The target is a Rieske domain-containing protein from Gemmatimonadota.

Target sequence: MSFEKTIGIDELEDRTPRAVVLADGTPVCLVRAGSTVYALLDRCSHAEFPMSEGDVVDDVVIECPLHGAQFDLRDGRALEPPADEPLVMCDVRIEQGTVYVRPPA

Starting minibinder: RTLHEVPKEAIIDVFDFLVGRLLPRALAGRLSEEDIEFGERYVAARLGVSREEARRYAERIRRFVERKARKILAR

Modelled complex:
């Protein structure tokens, strides 16, 4: 897998999830936190619902919009029930203000 | 007993019930401290968790409901 160009970091509102779709149709959720960007496959591990329709709560916790499952954005781990399986995180690089994403193999 | 020790299906049932009860009140601007206290008691009774755990979870539900109400009202 190679890094794919998506959008500029200035197109992301801080701690507001944003859906993007990669060239192969893969849906990705981007979350900006200051100068850091997190990327995850845009589905809740619990219910296959888009995480981009949820909220960032606390510093770097993302909450599923369906049943309030909570996950750590830094590594995708489940934090609060009913979450039990982690989110699938993507690699991120920021080059000259542009966000590049590499989904896991 | 903590939430991590409770079957997730029971947690989902409680979540659905409390959101269904509290969201209309939040949309109407009438979500009260009494509603949250009811939530705390309901969580403790239905999930068998400690009072402190029930308070934490009811507060989590309150914040979820308030965020959802704000999104709905902002449309």
């Amino acid at each position: 897998m190679s890094f794919e160009k998506t959008i500029g970091i200035d197109e992301l509102e801080d701690r507001t999830p944003r859906a993007v779709v990669l060239a192969d149709g893969t849906p990705v959720c981007l979350v900006r936190a200051g100068s850091t960007v997190y990327a995850l496959l845009d589905r809740c591990s619990h219910a296959e619902f888009p995480m981009s329709e949820g909220d960032v709560v606390d510093d770097v916790v993302i909450e599923c919009p369906l049943h309030g499952a909570q996950f750590d954005l830094r590594d995708g781990r489940a934090l609060e029930p009913p979450a039990d399986e982690p989110l699938v995180m993507c690699d991120v690089r920021i080059e000259q203000g542009t966000v590049y994403v590499r989904p896991p193999a | 007993r903590t939430l991590h020790e409770v079957p997730k299906e029971a947690i989902i049932d409680v979540f659905d019930f409390l959101v269904g009860r509290l969201l209309p009140r939040a949309l109407a601007g009438r979500l009260s401290e009494e509603d949250i206290e009811f939530g705390e008691r309901y969580v403790a009774a239905r999930l068998g968790v400690s009072r402190e755990e029930a308070r934490r979870y009811a507060e989590r539900i309150r914040r979820f409901v308030e965020r959802k109400a704000r999104k709905i009202l902002a449309r």

Every structure and every effect on binding described here comes from computation, not measurement.

The first candidate is K8N+V43S. Binder Lys8, in helix 1, lies against target Pro82 and forms a salt bridge with Asp84, while Val43 in helix 2 has no steady contact. This binder is predicted to outperform the starting design and becomes the parent. Asn8 still meets Pro82 and hydrogen-bonds to both its backbone and Asp84. A short amide may suit this loop better than a long lysine, though V43S could also contribute.

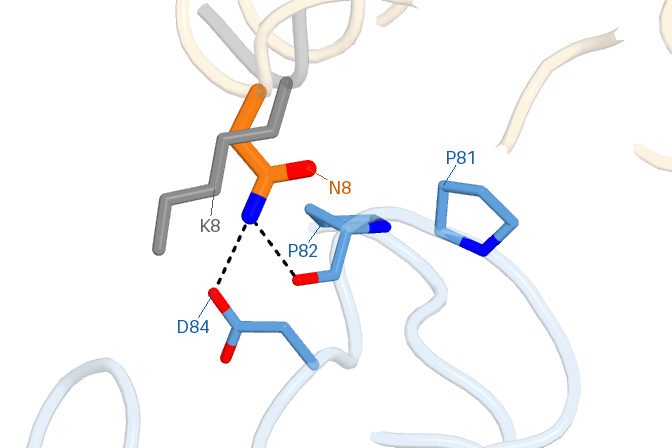
K8N beside target Pro81, Pro82 and Asp84, with the old side chain gray, the new one orange and target residues blue. Here and below, any dashes link polar atoms that lie close in one sampled model; the discussion ignores those that don't recur across predictions.

Next is F15Y+F64K. Phe15 in helix 1 rests on target His67 and Gly68, and Phe64 in helix 3 covers target Glu63, Pro65 and Gly68. The pair seems to hurt predicted binding badly, so the parent stays. No reliable pose emerges. Glycine has no side chain and leaves a flat patch for a ring to cover, so an added hydroxyl or charge may fit poorly there.

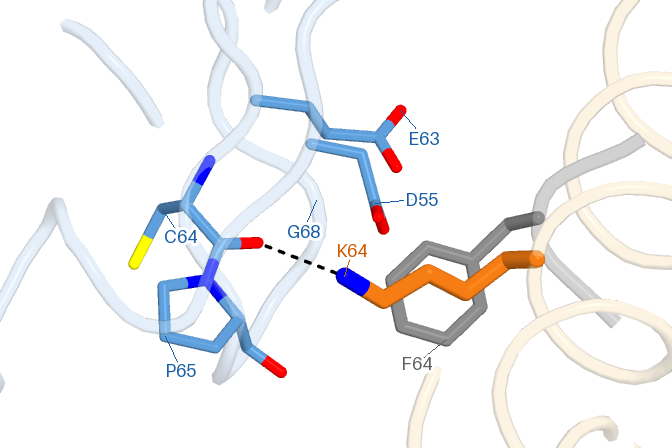
F64K with target Asp55, Glu63, Cys64, Pro65 and Gly68.

In I11V+R60A+R67I, the old Ile11 touches target Pro81. Arg60, in helix 3, pairs with target Glu80 and hydrogen-bonds to the Pro81 backbone. Arg67, on the same helix, lies over target Asp55 and Val57 and pairs with Glu63. With these changes, predicted affinity falls steeply and the parent stands. The model cannot place the binder confidently. Removing two arginines from an acidic surface is a plausible cause.

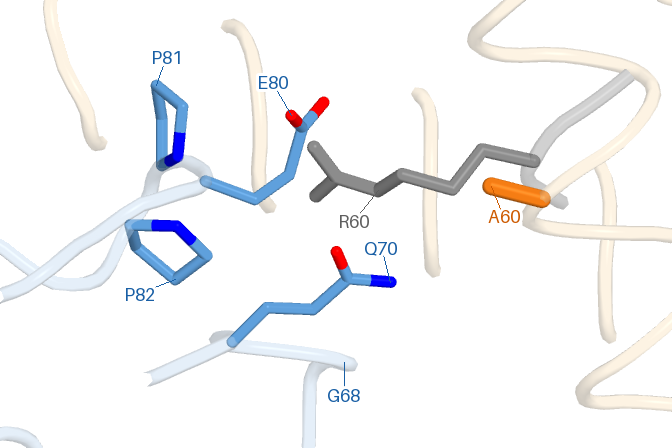
R60A with target Gly68, Gln70, Glu80, Pro81 and Pro82.

I11K+F64S replaces the isoleucine on target Pro81 and the ring over target Glu63, Pro65 and Gly68. Of the two, parent and candidate, the parent is the better predicted binder by far. The candidate has no dependable pose. Both changes put polar groups where hydrocarbon met a proline ring, probably giving up buried surface.

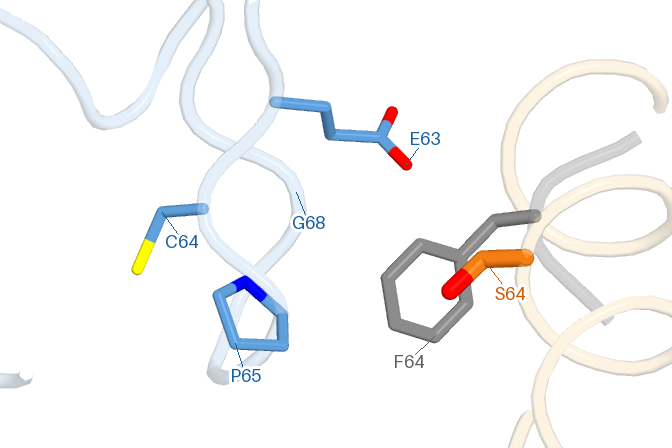
F64S with target Glu63, Cys64, Pro65 and Gly68.

L3M+I11M+F15D alters Leu3, in the binder's opening loop, and Ile11, both against target Pro81, along with Phe15 on target His67 and Gly68. This candidate is predicted to bind much more loosely and is dropped. Its placement is uncertain. Aspartate loses the ring and brings negative charge toward an acidic target, although the flexible methionines may share the blame.

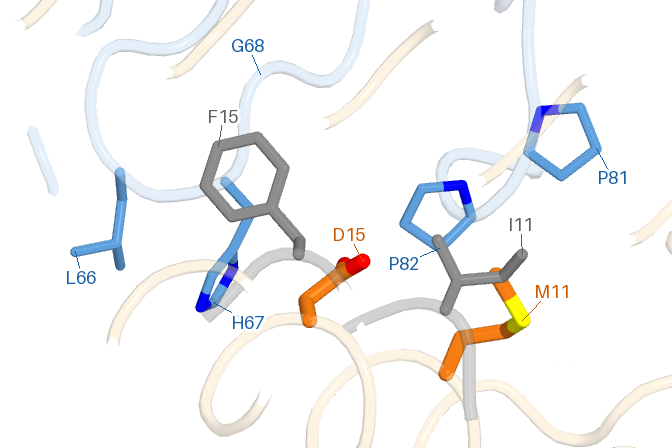
F15D and I11M with target Leu66, His67, Gly68, Pro81 and Pro82.

F15L+D16E+R67K keeps each residue's broad character. Phe15 lies on target His67 and Gly68, Asp16 grazes that histidine, and Arg67 spans target Asp55, Val57 and Glu63. With this set, the modelled complex weakens greatly, and the parent remains. No trustworthy pose is available to explain why, but matching charge and greasiness is apparently not enough.

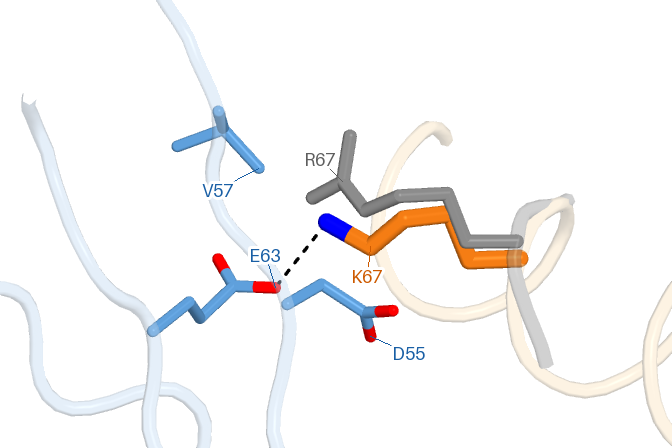
R67K with target Asp55, Val57 and Glu63.

F64N+R67L+K71Y runs along helix 3, where Phe64 covers target Glu63, Pro65 and Gly68, Arg67 reaches target Asp55, Val57 and Glu63, and Lys71 pairs with Asp55. The binder carrying it is predicted to underperform the parent and is set aside. Asn64 hydrogen-bonds to the target's Pro65 backbone, Leu67 touches that proline, and Tyr71 lies against target Glu53 and bonds to its backbone. Binder Arg60 shifts its packing from target Glu80 to Glu63 and Gly68, and the binder's own Glu53 comes near target Glu80. That repulsion, the lost ring and the lost salt bridges likely outweigh the new bonds.

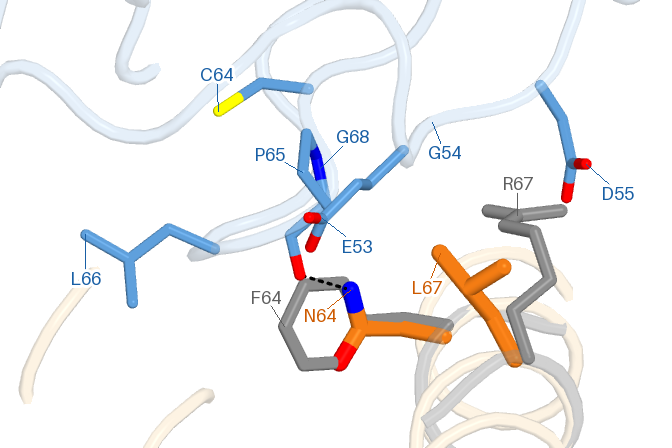
F64N and R67L, with the old binder laid onto the new pose, beside target Glu53, Gly54, Asp55, Cys64, Pro65, Leu66 and Gly68.

R60F+F64T exchanges the arginine that holds target Glu80 and the Pro81 backbone, plus the ring over target Glu63, Pro65 and Gly68. These changes seem to hurt predicted binding severely and are not kept. The model settles on no clear pose. Phenylalanine cannot supply arginine's charge or hydrogen bonds, and threonine probably covers too little surface.

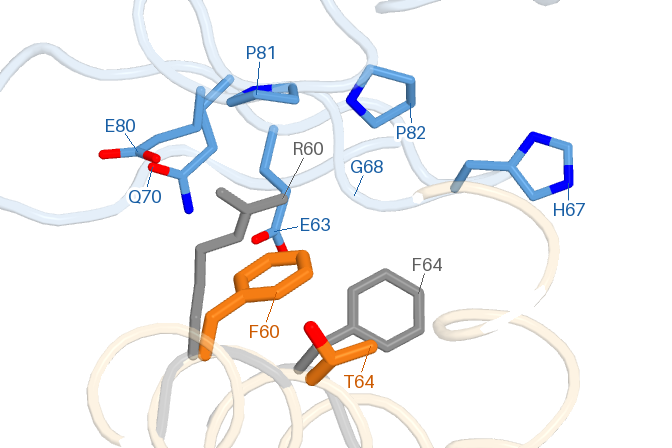
R60F and F64T, laid onto the parent's pose, with target Glu63, His67, Gly68, Gln70, Glu80, Pro81 and Pro82.

In H4R+V6A+N8E, the old His4 in the opening loop touches target Pro81 and bonds to the Leu79 backbone. Val6 has no steady contact, and Asn8 bonds to target Asp84 and the Pro82 backbone. With these in place, computed affinity falls, so the parent holds. Arg4 keeps both contacts and Ala6 makes none, but Glu8 only brushes target His46 and Pro82. A carboxylate cannot donate the amide's hydrogen bonds and may be repelled by Asp84, making N8E the likeliest cause.

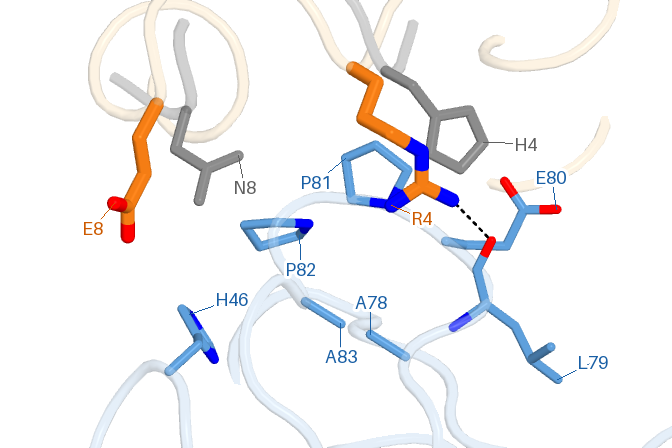
H4R and N8E with target His46 and the stretch from Ala78 to Ala83.

H4R+R21I+K68H again replaces the histidine at target Leu79 and Pro81. Binder Arg21 in helix 1 and Lys68 in helix 3 have no steady contacts. Between parent and candidate, the prediction favors the parent. Arg4 keeps the Leu79 bond but leaves Pro81, His68 touches target Pro65, and Ile21 stays clear. Reduced cover of Pro81 or the lower positive charge may matter, but the contacts do not settle it.

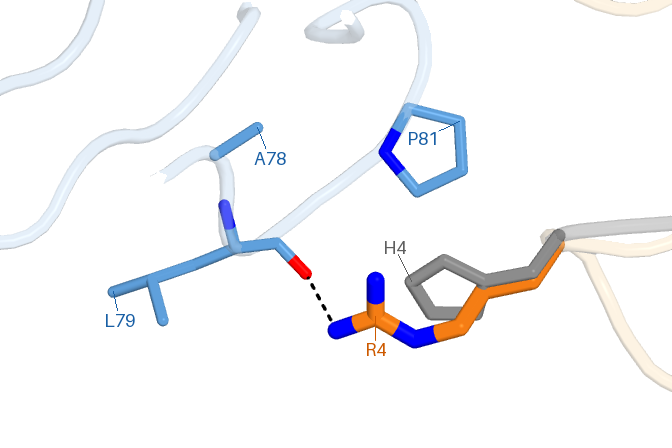
H4R with target Ala78, Leu79 and Pro81.

I11L+F64M+R67K acts on Ile11 at target Pro81, Phe64 over target Glu63, Pro65 and Gly68, and Arg67 at target Asp55, Val57 and Glu63. The candidate is expected to bind more loosely and is not carried forward. Leu11 keeps Pro81, Met64 keeps the ring's partners and adds target His67, and Lys67 pairs with Asp55 and bonds to the target's Gly54 backbone. Binder Arg56 and Arg63 gain salt bridges, but binder Leu3, Ile12 and Phe15 lose target Pro81, Pro82 and Gly68, respectively. The altered shapes may loosen packing more than the charge pairs can repay.

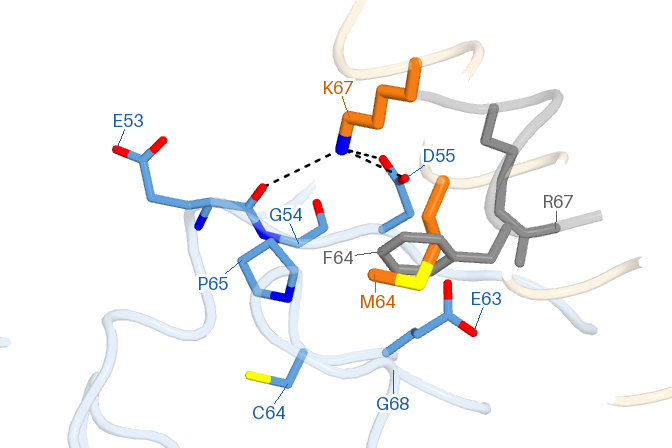
F64M and R67K with target Glu53, Gly54, Asp55, Glu63, Cys64, Pro65 and Gly68.

N8Y+I11F+K71H puts rings in place of Asn8, bonded to target Pro82 and Asp84, Ile11 on target Pro81, and Lys71, paired with target Asp55. As a result, the predicted complex weakens sharply, and the parent stays. There is no credible pose. Two bulky groups may crowd the proline pair, and a mostly neutral histidine is a poor partner for aspartate.

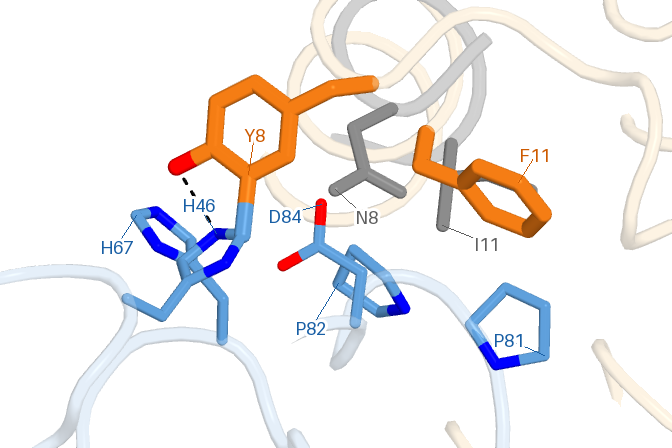
N8Y and I11F with target His46, His67, Pro81, Pro82 and Asp84.

I12V+K68R+R75Q trims Ile12, which sits in helix 1 against target His67 and Pro82. Neither Lys68 nor the binder's terminal Arg75 has a steady contact. This binder is predicted to outperform the parent and takes its place. Val12 keeps both partners, Arg68 hydrogen-bonds to the target's Pro65 backbone, and Gln75 stays free. The new bond and an easier fit at position 12 are both plausible reasons, and neither is tested alone.

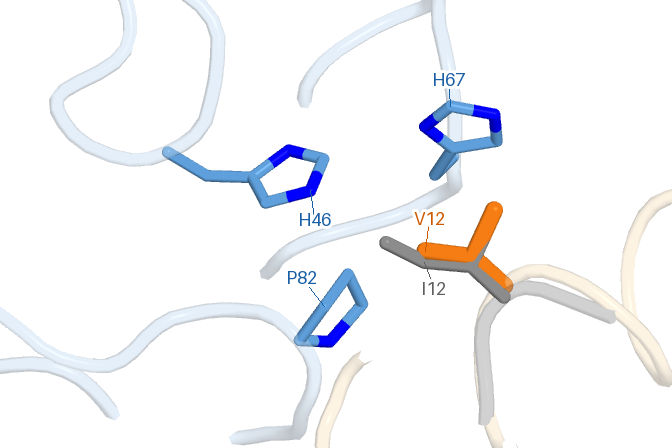
I12V with target His46, His67 and Pro82.

In H4R+V12W+R56E, the old His4 touches target Pro81, Val12 meets target His67 and Pro82, and Arg56 in helix 3 pairs with target Glu80. The set seems to hurt predicted binding heavily and is discarded. Arg4 keeps Pro81, bonds to the target's Leu79 backbone and pairs with Glu80. Trp12 retains valine's partners and adds a hydrogen bond to target His46. However, Glu56 has no steady partner and binder Ile11 leaves Pro81. The indole may wedge helix 1 outward, and reversing a charge near Glu80 probably adds to the cost.

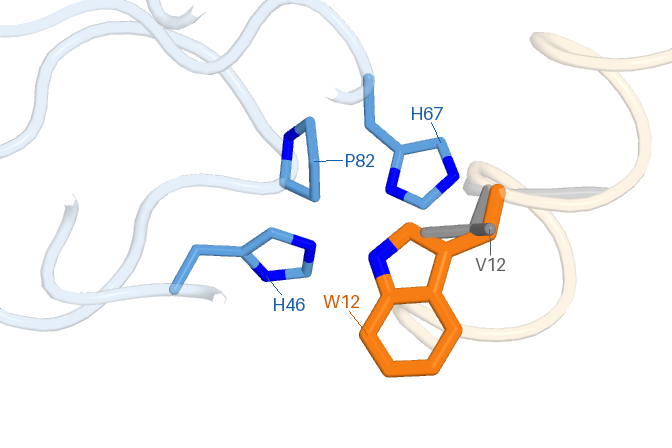
V12W with target His46, His67 and Pro82.

F15L+R60F changes the ring on target His67 and Gly68, and the arginine that pairs with target Glu80 and bonds to the Gly68 and Pro81 backbones. With both introduced, predicted affinity drops a long way, leaving the parent in place. Leu15 touches target His67 and Pro82 but not Gly68. Phe60 lies on target Gly68, Gln70 and Pro82 without polar bonds, and binder Asn8 and Val12 lose their packing on Pro82. Nonpolar contact seems unable to replace the arginine's network, though F15L may also cost something.

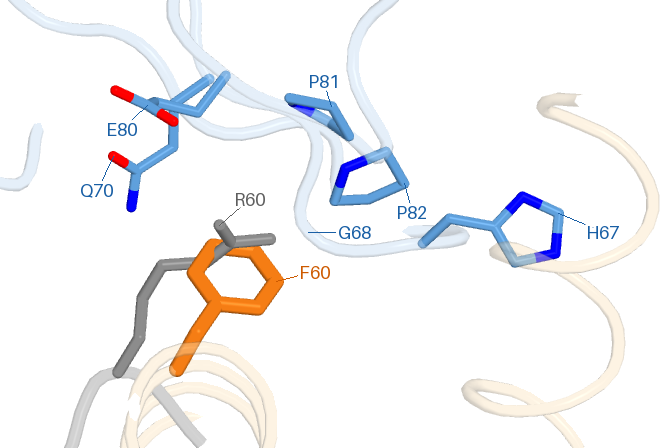
R60F with target His67, Gly68, Gln70, Glu80, Pro81 and Pro82.

D16E+F64I lengthens Asp16, which now hydrogen-bonds to target His67, and replaces the ring over target Glu63, Pro65 and Gly68. Of the two designs, the parent is predicted to bind far better and is retained. Glu16 keeps the histidine bond, but Ile64 reaches only target Glu63, and binder Phe15 slips off Gly68. New polar contacts from binder Arg63 and Arg68 evidently do not compensate. A branched side chain probably cannot cover this patch as a flat ring does.

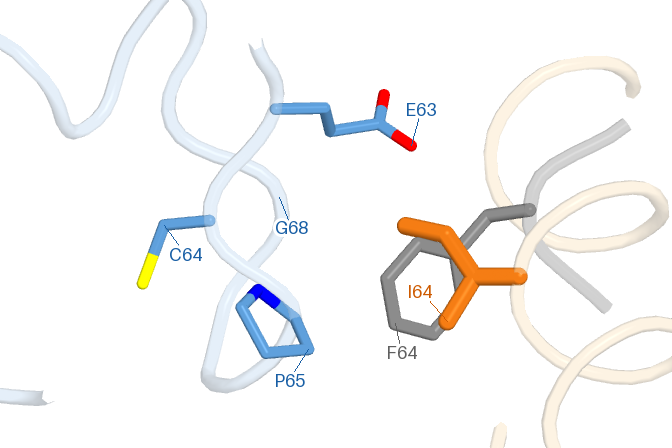
F64I with target Glu63, Cys64, Pro65 and Gly68.

In I11V+L18I+R67L, the old Ile11 touches target Pro81 and Pro82, and Leu18 in helix 1 has no steady contact. Arg67 lies over target Asp55 and Val57 and pairs with Asp55 and Glu63. The candidate is predicted to bind more tightly and becomes the parent. Val11 keeps Pro81, Ile18 stays clear, and Leu67 rests on Asp55. Binder Arg63 now covers Val57 and pairs with target Asp58, which may offset the lost salt bridges. I11V and R67L each appeared earlier in a losing set, which points toward their companions there, including R60A and F64N.

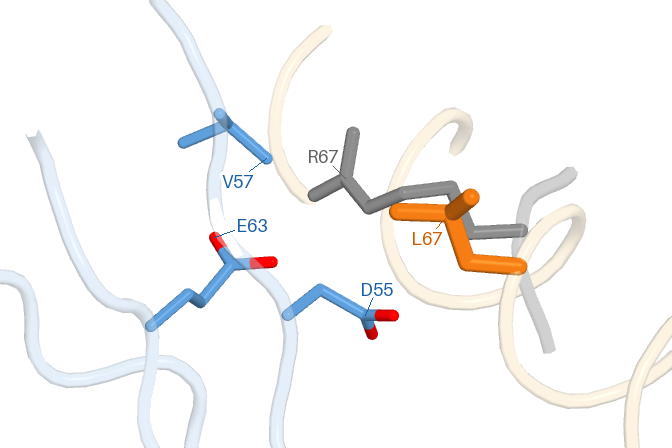
R67L with target Asp55, Val57 and Glu63.

L3Y+R68M replaces Leu3, against target Pro81, and Arg68, bonded to the target's Pro65 backbone. With this pair, the computed complex weakens markedly, so the parent stands. The binder has no well-defined pose. Methionine cannot donate that hydrogen bond, and tyrosine may be too large beside Pro81.

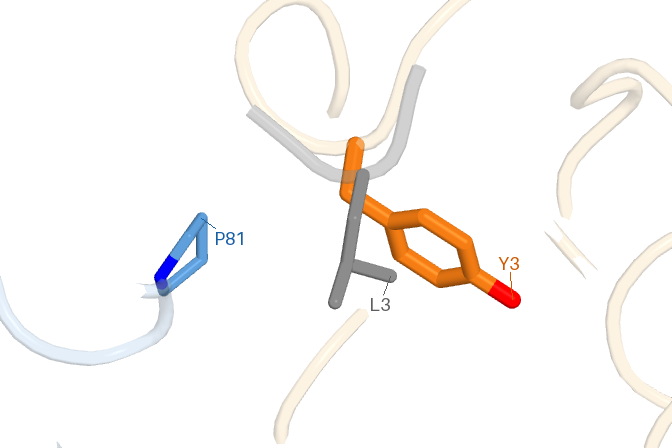
L3Y with target Pro81.

The best design overall carries K8N+I11V+I12V+L18I+V43S+R67L+K68R+R75Q. It has a confidently modelled interface and is predicted to bind far better than the start.

Final sequence: RTLHEVPNEAVVDVFDFIVGRLLPRALAGRLSEEDIEFGERYSAARLGVSREEARRYAERIRRFVELRARKILAQ

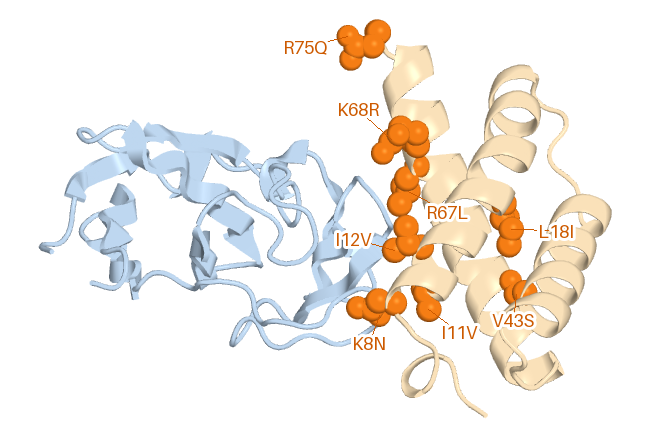
The whole final complex, with the target pale blue, the binder pale orange and side chains that differ from the start as orange spheres.

The predictions favor a binder that covers two loop patches on this target, Pro65 to Gly68 and Pro81 to Pro82. The first suits plain aromatic rings at binder Phe15 and Phe64, with Asp16 bonded to target His67. The second suits modest side chains: Leu3, His4, Val11 and Val12. Hydrogen-bond donors secure the target backbone, with binder Asn8 at Pro82, Arg60 at Gly68 and Pro81, and Arg68 at Pro65. Positive charges meet the target's acids, with binder Arg60 at Glu80, Arg63 at Asp58 and Lys71 at Asp55. With those present, position 67 can be leucine.

The predictions argue against replacing Phe15, Arg60 or Phe64, placing bulky rings at positions 3, 8, 11 or 12, and introducing acids at 8, 15 or 56. Arginine at 4 also appears only in losing candidates. Every candidate combines several changes, so these preferences are inferred from patterns across them.